# Mutating a minibinder against late blight resistance protein homolog R1A-3

The target is late blight resistance protein homolog R1A-3, from Solanoideae.

Target sequence: MSRLTKLEALKCVSNAFLSWTPPISIKESFFPASLKRLTFSGWFGFPWEDISTLVKLPNLEELKLKDRAAIGYVWRLRDDDIFESLKLLLFRKVLLTNWVASSDNFPSLKHLVLKKCDNLKEIPIDFGEICSLESIELHNCSTSAEDSARKIEQEQEDMGNNCLKVYIHT

Starting binder: SREIELTFYDDYIFVKVKYDDGGKKVTLYFELDKDGNVVEYSINGKNPDLDYAFDIIKEVAEDVFEFVKN

This is the structural model for those sequences.
Amino acid sequence: MSRLTKLEALKCVSNAFLSWTPPISIKESFFPASLKRLTFSGWFGFPWEDISTLVKLPNLEELKLKDRAAIGYVWRLRDDDIFESLKLLLFRKVLLTNWVASSDNFPSLKHLVLKKCDNLKEIPIDFGEICSLESIELHNCSTSAEDSARKIEQEQEDMGNNCLKVYIHT
Amino acid sequence: SREIELTFYDDYIFVKVKYDDGGKKVTLYFELDKDGNVVEYSINGKNPDLDYAFDIIKEVAEDVFEFVKN
């Protein structure tokens, strides 16, 4: 894929019924540096540590992971795991319990969308320090994840920042 | 600028490519088998440059085949 210098958007959908492990590997893959939007939908089953390798994409603005594309219970980002250009992060029906990250991991993030992430305990509270953050949207997530989003909103309001809007739907 | 959608089935990959050719939007569809062969294709657009479209199909098929594990 690295030879596709004009590629701006890649969407990979798994519809394989006889195999639950599609024949791709994120960490062994070479995506083109031009890539701005990436979606994985379906039972790819990527470990979260493999998702972290996507920080290598300097122009990635949008990452969407849907329907068990990513699995595990801990996503721990290291200090040098920086999604430099990422503006939109969307999870739907991924398997994640503990998300360990800081504002430095997502310096440009504007929109966070979580859909049916039943096991996620909380959004990293340090996300309240992300100056670019404009919205957090939750659909059918855990009560503790919802509480953490409200806490982030309150901390931003307490610092006089009223640009962040939190939307919670059940 | 190009957009690619891959749908992985048990025996083949369905590939959709969108690109702009001189201001004209072109959409390519093709199937890629497990050996990297293009099995079927279609080229949709207003009077597309067919030689260019076939060059794109060949380029994308090779890159998609490298992208998947053997």

Every structure and binding outcome described here is a computational prediction, not a measurement.

## D10V + V68M

Binder Asp10 touches the target's Ala16–Leu18 loop and hydrogen-bonds to its backbone, while helix residue Val68 grazes target Pro23. After D10V + V68M, does the binder bind more or less avidly?

Less avidly, the prediction suggests, so the starting design remains the incumbent. Met68 reaches target Trp20, but Val10 only brushes the loop. Losing aspartate's hydrogen bonds may contribute.

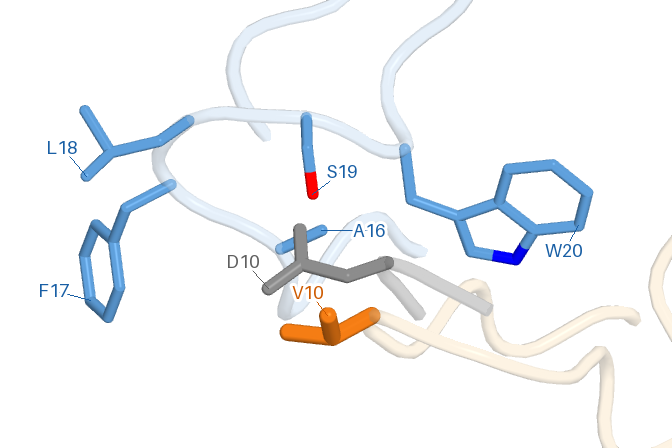
D10V near target Phe17 and Leu18, with the old side chain gray, the new one orange and target residues blue. In every panel, a dashed line is a polar contact in that particular model; the text follows the consensus of the predictions, so the two can differ.

## E5Q + D63Y

Binder Glu5 lies against target Lys11; Asp63 touches target Met1 and Leu4 and forms a salt bridge with Arg3. What does E5Q + D63Y do to binding?

It has no clear predicted effect. Gln5 keeps its neighbor, while Tyr63 trades the salt bridge for a hydrogen bond to target Phe30's backbone, so gains and losses may cancel.

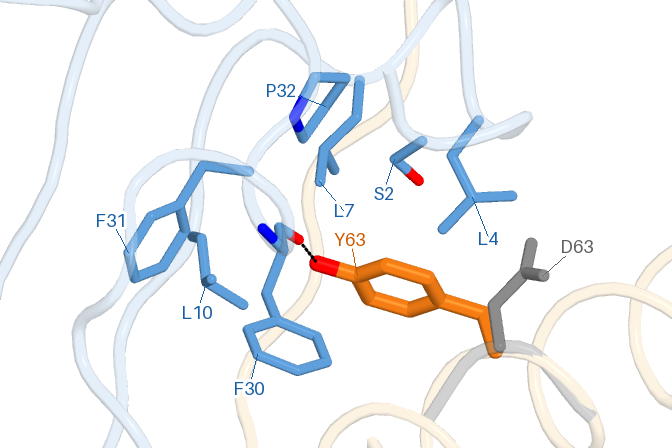
D63Y near target Ser2, Leu4 and Phe30.

## S1T + F67Y

Binder Ser1 touches target Glu8, and helix residue Phe67 sits among target Met1, Ile24 and Phe31. Does S1T + F67Y strengthen or weaken the complex?

It weakens the modelled complex. Thr1 adds a hydrogen bond to target Glu8, but Tyr67 exchanges target Met1 and Phe31 for Ser29 and Phe30. A hydroxyl may suit this greasy patch poorly, though neither mutation is isolated.

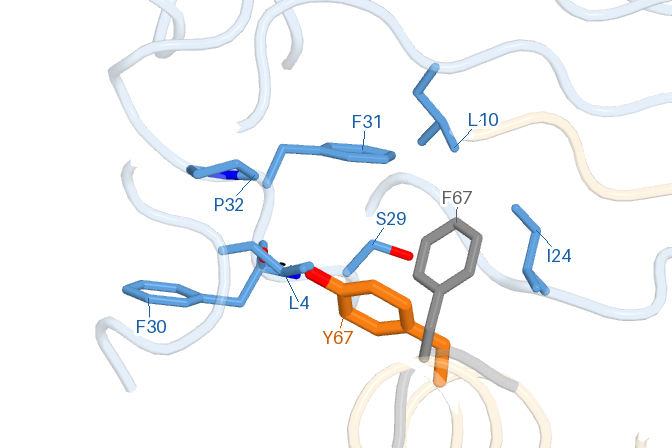
F67Y near target Ile24, Ser29, Phe30 and Phe31.

## T7I

Thr7, on the binder's first strand, rests on target Val13. In which direction, if any, does T7I move binding?

Neither, as computed. Ile7 meets the same valine, suggesting that threonine's hydroxyl is dispensable.

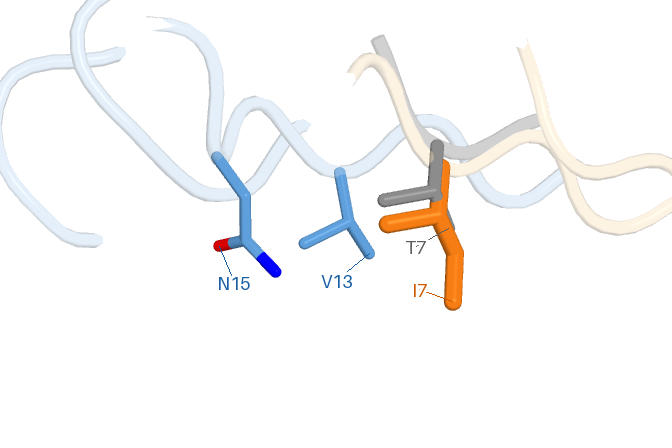
T7I beside target Val13 and Asn15.

## I4V

Binder Ile4 touches target Leu7 and Leu10, and its backbone pairs with target Ala9 and Lys11. Before I4V goes on an order sheet, does it hurt binding?

No, it is predicted to be essentially neutral. Val4 preserves these contacts, probably because it too is a branched, strand-friendly hydrophobic residue. The incumbent keeps Ile4.

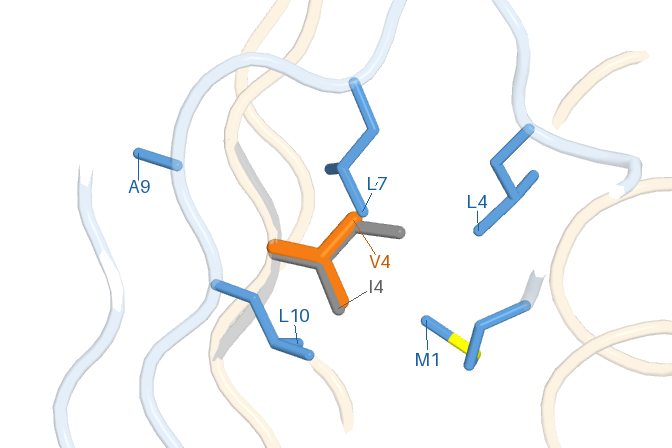
I4V near target Leu7 and Leu10.

## F8V

Binder Phe8 sets its ring against target Pro23 and Phe44, while its backbone bonds to target Val13, Asn15 and Ala16. After F8V, is binding more or less avid?

Far less avid, by prediction. Val8 retains the backbone bonds and touches target Trp20, but loses the ring's partners, and binder Leu6 leaves target Leu10. Valine seems too small for this space.

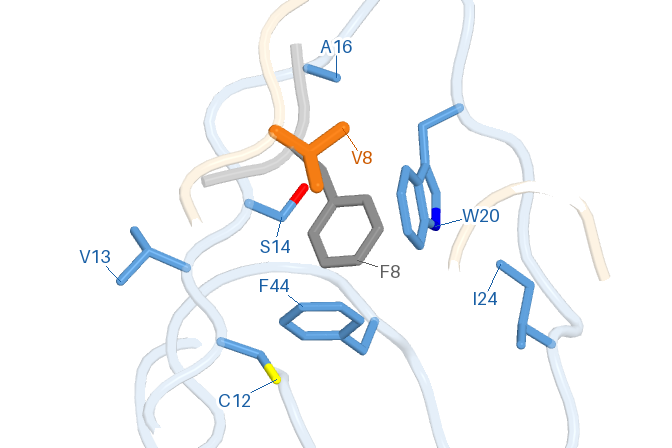
F8V near target Trp20 and Phe44.

## T7F + F67Y

Binder Thr7 contacts target Val13, and Phe67 contacts target Met1, Ile24 and Phe31. Briefly, how does T7F + F67Y affect binding?

It greatly impairs predicted binding. Phe7 stays on the valine, while Tyr67 again loses target Met1 and Phe31. The repetition casts suspicion on tyrosine, but the contacts do not explain the larger drop.

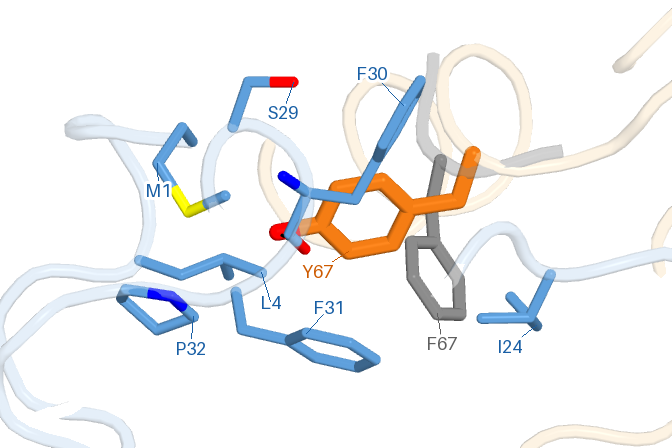
F67Y near target Met1, Ile24, Phe30 and Phe31.

## R2Y + L6Y

Binder Arg2 lies against target Lys6 and Leu7, and binder Leu6 against target Leu10. Does R2Y + L6Y strengthen or weaken the complex?

It sharply weakens the predicted complex. Tyr2 gains target Leu4 but loses a backbone bond to Ala9, and Tyr6 adds target Met1 and Cys12. The binder's helix sheds contacts with target Arg3, Leu4 and Phe31, perhaps displaced by the added bulk.

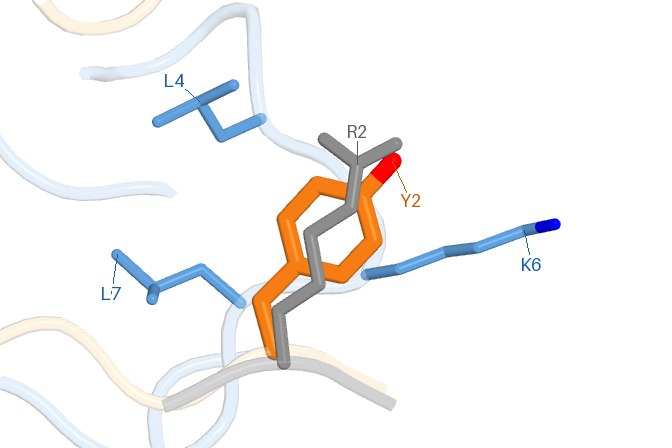
R2Y near target Leu4, Lys6 and Leu7.

## F8R

Binder Phe8 occupies the hydrophobic site by target Pro23 and Phe44. Which way, if any, does F8R shift binding?

Steeply downward, as modelled. Arg8 keeps the backbone bonds but loses that packing, and binder Leu6 parts from target Leu10. Like valine, a flexible, charged chain apparently cannot replace the ring.

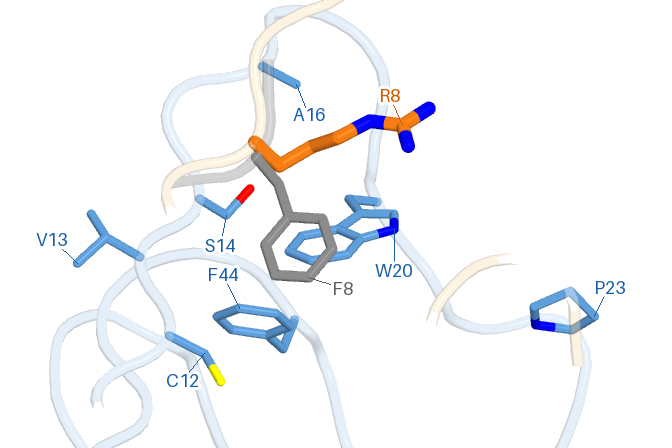
F8R near target Pro23 and Phe44.

## R2Y + F8Y

Binder Arg2 touches target Lys6 and Leu7, while Phe8 touches target Pro23 and Phe44. Would ordering R2Y + F8Y mean giving up any binding?

Yes, predicted binding suffers. Tyr2 again lacks the backbone bond to target Ala9, and Tyr8 keeps target Phe44 but not Pro23. A hydroxyl may be awkward in that nonpolar site, but either mutation could be responsible.

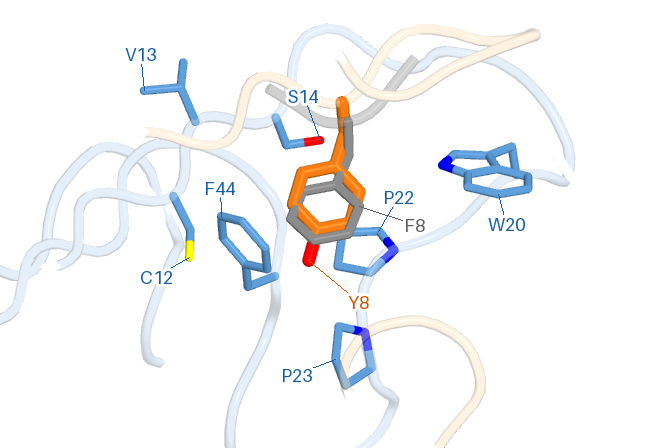
F8Y near target Pro22, Pro23 and Phe44.

## R2M

Binder Arg2 pairs with the backbone of target Lys6, Glu8 and Ala9, placing its positive charge near the lysine's. After R2M, does the binder hold on more or less avidly?

More avidly, the prediction suggests, and this mutant becomes the incumbent. Met2 rests on target Leu7 but drops the Ala9 bond, and binder Val60 gains target Leu4. Relief of charge repulsion is a plausible reason. Tyrosine also removes the charge, but its bulk or its companion mutations may mask any benefit.

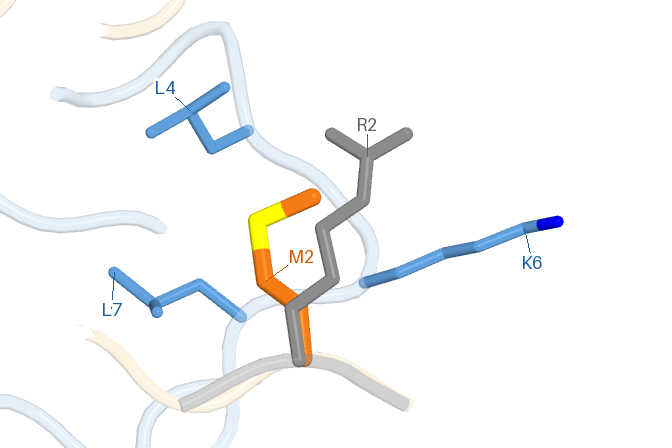
R2M near target Leu4, Lys6 and Leu7.

## S1D + L6D

In the incumbent, Ser1 touches target Glu8, and Leu6 touches target Leu10 and Cys12. What does S1D + L6D do to binding?

It severely impairs predicted binding, leaving no reliable bound arrangement to inspect. Asp6 would probably bury a charge among nonpolar groups, and Asp1 might repel target Glu8.

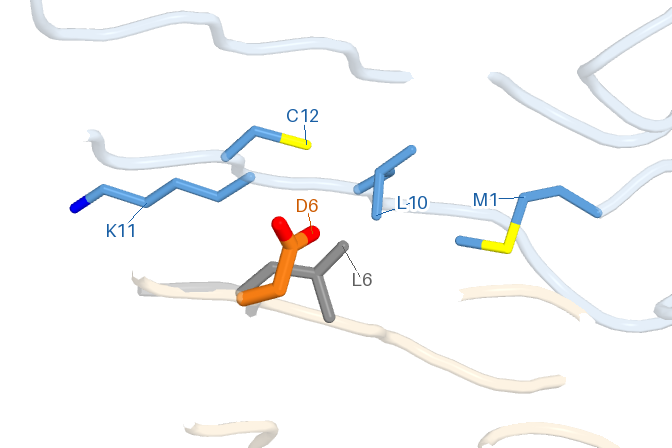
L6D laid onto the incumbent's pose, near target Leu10 and Cys12.

## E5P + T7V

Along the binder's first strand, Glu5 meets target Lys11 and Thr7 meets target Val13. Does E5P + T7V strengthen or weaken the complex?

It greatly weakens the computed complex, and the binder cannot be placed with confidence. Proline is the likelier cause: it lacks a backbone NH and distorts strands, whereas valine resembles the isoleucine already tolerated at position 7.

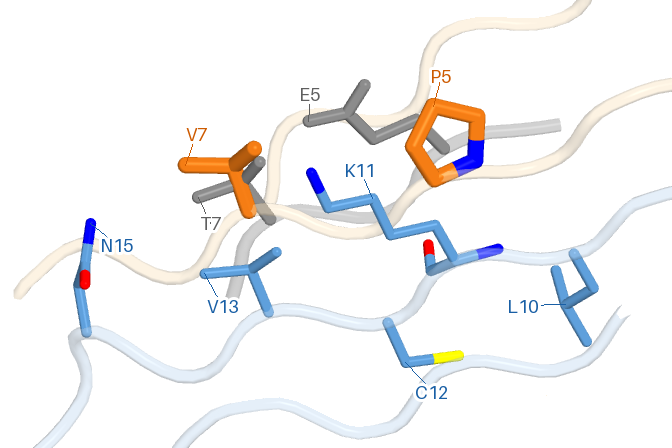
E5P + T7V laid onto the incumbent's pose, near target Lys11 and Val13.

## T7L

Binder Thr7 sits across from target Val13. For T7L, what is the direction of any change in binding?

There is no clear predicted change. The new leucine only skims target Val13 and Asn15, suggesting that close packing here matters little.

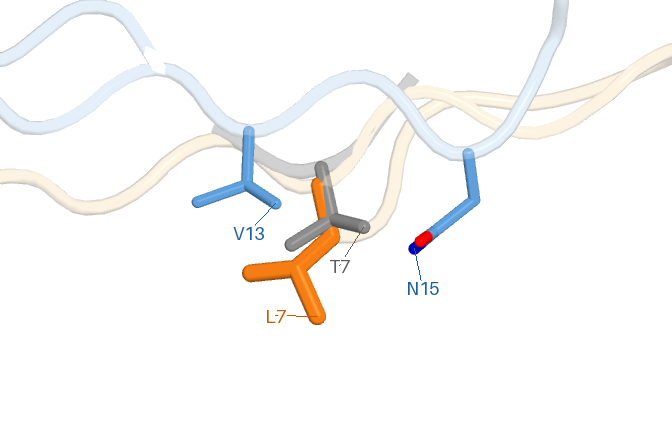
T7L beside target Val13 and Asn15.

## T7I + D63A

Binder Thr7 contacts target Val13, while Asp63 touches target Met1 and makes a salt bridge with Arg3. Before T7I + D63A is ordered, does it hurt binding?

No, it is predicted to help, and both mutations join R2M in the incumbent. Ile7 touches target Val13 and Asn15, Ala63 touches target Met1 and Leu4, and Phe8 gains target Cys12. Small, helix-favoring alanine may fit its nonpolar neighbors well enough to outweigh the lost salt bridge. The earlier neutrality of T7I points toward D63A, although a joint effect remains possible.

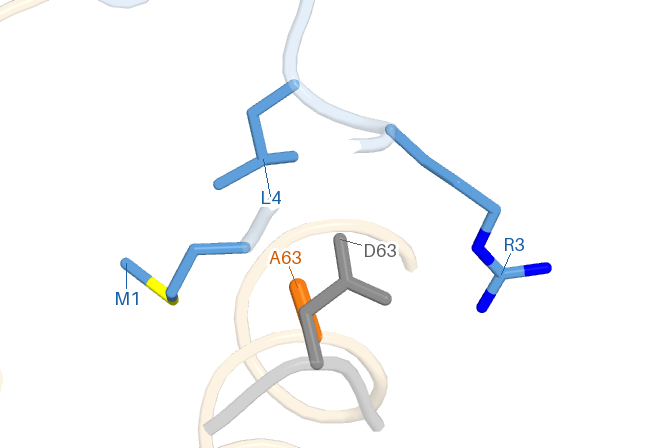
D63A near target Met1, Arg3 and Leu4.

## D10H

Binder Asp10 touches target Ala16 and Leu18 and hydrogen-bonds with Phe17, Leu18 and Trp20. After D10H, is binding more or less avid?

Apparently neither; predicted binding looks unchanged, and Asp10 stays. His10 instead touches target Ser19 and forms a backbone hydrogen bond with it, which may compensate for the lost bonds.

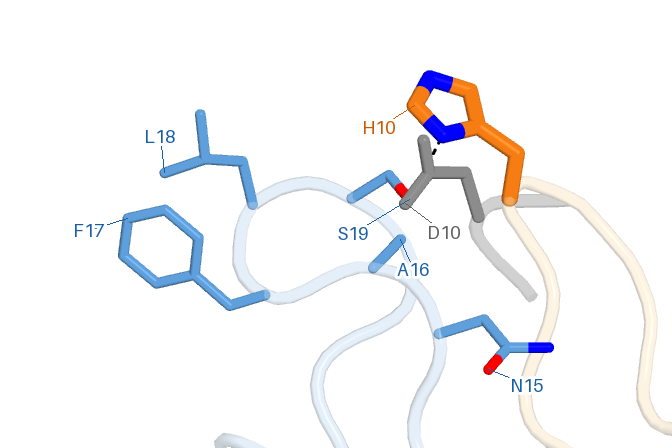
D10H near target Phe17, Leu18 and Ser19.

## M2P + E5M

Binder Met2 touches target Lys6 and Leu7 and pairs with the backbone of Lys6 and Glu8; binder Glu5 touches target Lys11. In short, how does M2P + E5M affect binding?

It impairs modelled binding. Met5 keeps its partner, but Pro2 loses target Leu7 and the bond to Lys6, plausibly because proline is compact and has no backbone NH. A regained salt bridge from binder Glu62 to target Arg3 seems insufficient compensation.

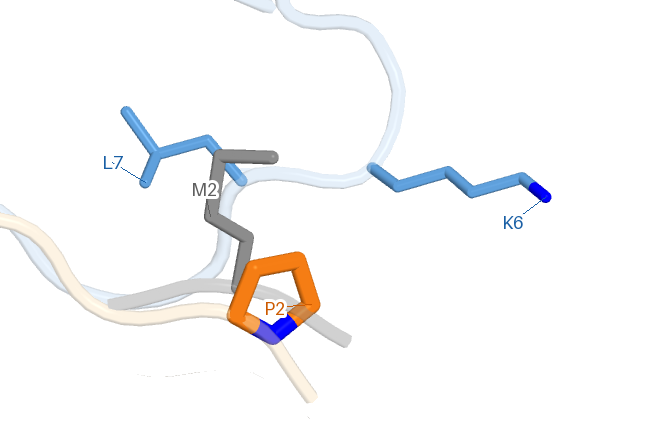
M2P beside target Lys6 and Leu7.

## E5D + L6Y

Binder Glu5 rests on target Lys11, and Leu6 on target Leu10 and Cys12. Does E5D + L6Y strengthen or weaken the complex?

It weakens the predicted complex. Asp5 keeps the lysine contact, while Tyr6 swaps target Cys12 for Met1, which binder Val64 loses. Tyrosine may again crowd the helix, though aspartate's poor fit to strands could also contribute.

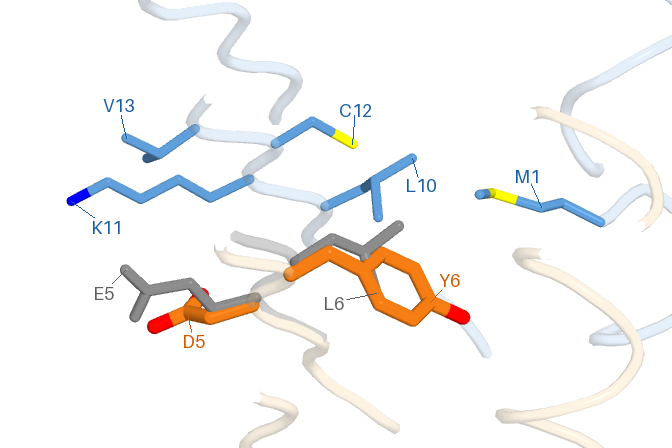
E5D + L6Y near target Met1, Leu10, Lys11 and Cys12.

## D10N + A63D

Binder Asp10 bonds to the backbone of target Phe17 and Leu18, while Ala63 touches target Met1 and Leu4. Which way, if any, does D10N + A63D move binding?

Downward: computed binding deteriorates. Asn10 loses its hold on target Ala16 and Leu18, and Asp63 recovers the salt bridge to target Arg3 but gives up Leu4. This fits a preference for alanine over aspartate at position 63, without isolating it.

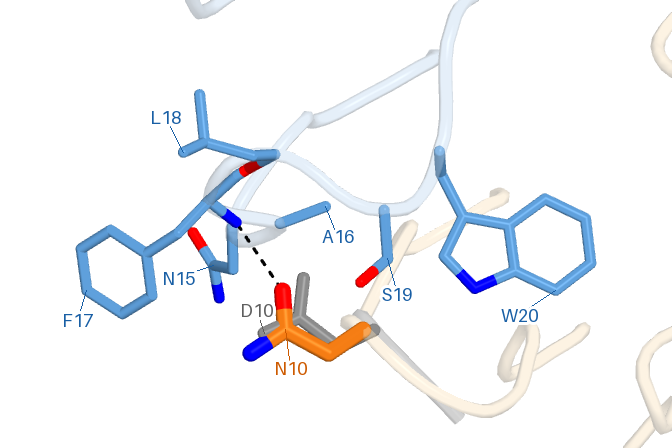
D10N near target Phe17, Leu18 and Trp20.

## What this target wants from a binder

The best design carries R2M + T7I + D63A and is predicted to bind far better than the start, with a confidently modelled interface.

Final binder: SMEIELIFYDDYIFVKVKYDDGGKKVTLYFELDKDGNVVEYSINGKNPDLDYAFDIIKEVAEAVFEFVKN

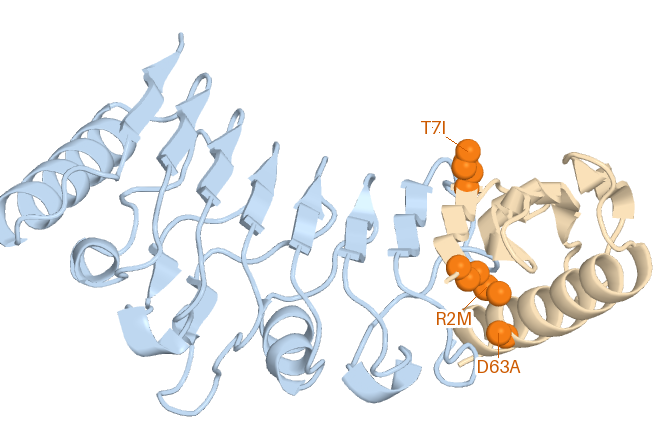
The final complex, with the target pale blue, the binder pale orange and side chains that differ from the start as orange spheres.

The predictions favor a binder strand whose positions 2, 4, 6 and 8 pair with the target backbone between Lys6 and Ala16 and carry hydrophobic side chains. Phe8 is the clearest preference, since valine and arginine each cost heavily on their own. Position 2 favors methionine over arginine near target Lys6, and position 4 accepts isoleucine or valine. Leucine looks best at position 6, although its alternatives appear only in double mutants. Position 7 is more permissive, accepting threonine, isoleucine or leucine.

Beyond the strand, the predictions favor aspartate or histidine at binder position 10, hydrogen-bonding with the target's Phe17–Trp20 loop. On the helix, they lean toward nonpolar packing: Ala63 against target Met1 and Leu4, and Phe67 against target Met1, Pro23, Phe30 and Phe31. Salt bridges to target Arg3 appear dispensable.

With the caution that these lessons come from paired mutations, the predictions argue against proline in the binder's pairing strand, charge at position 6, valine at position 10, and tyrosine at positions 2, 6, 8 and 67.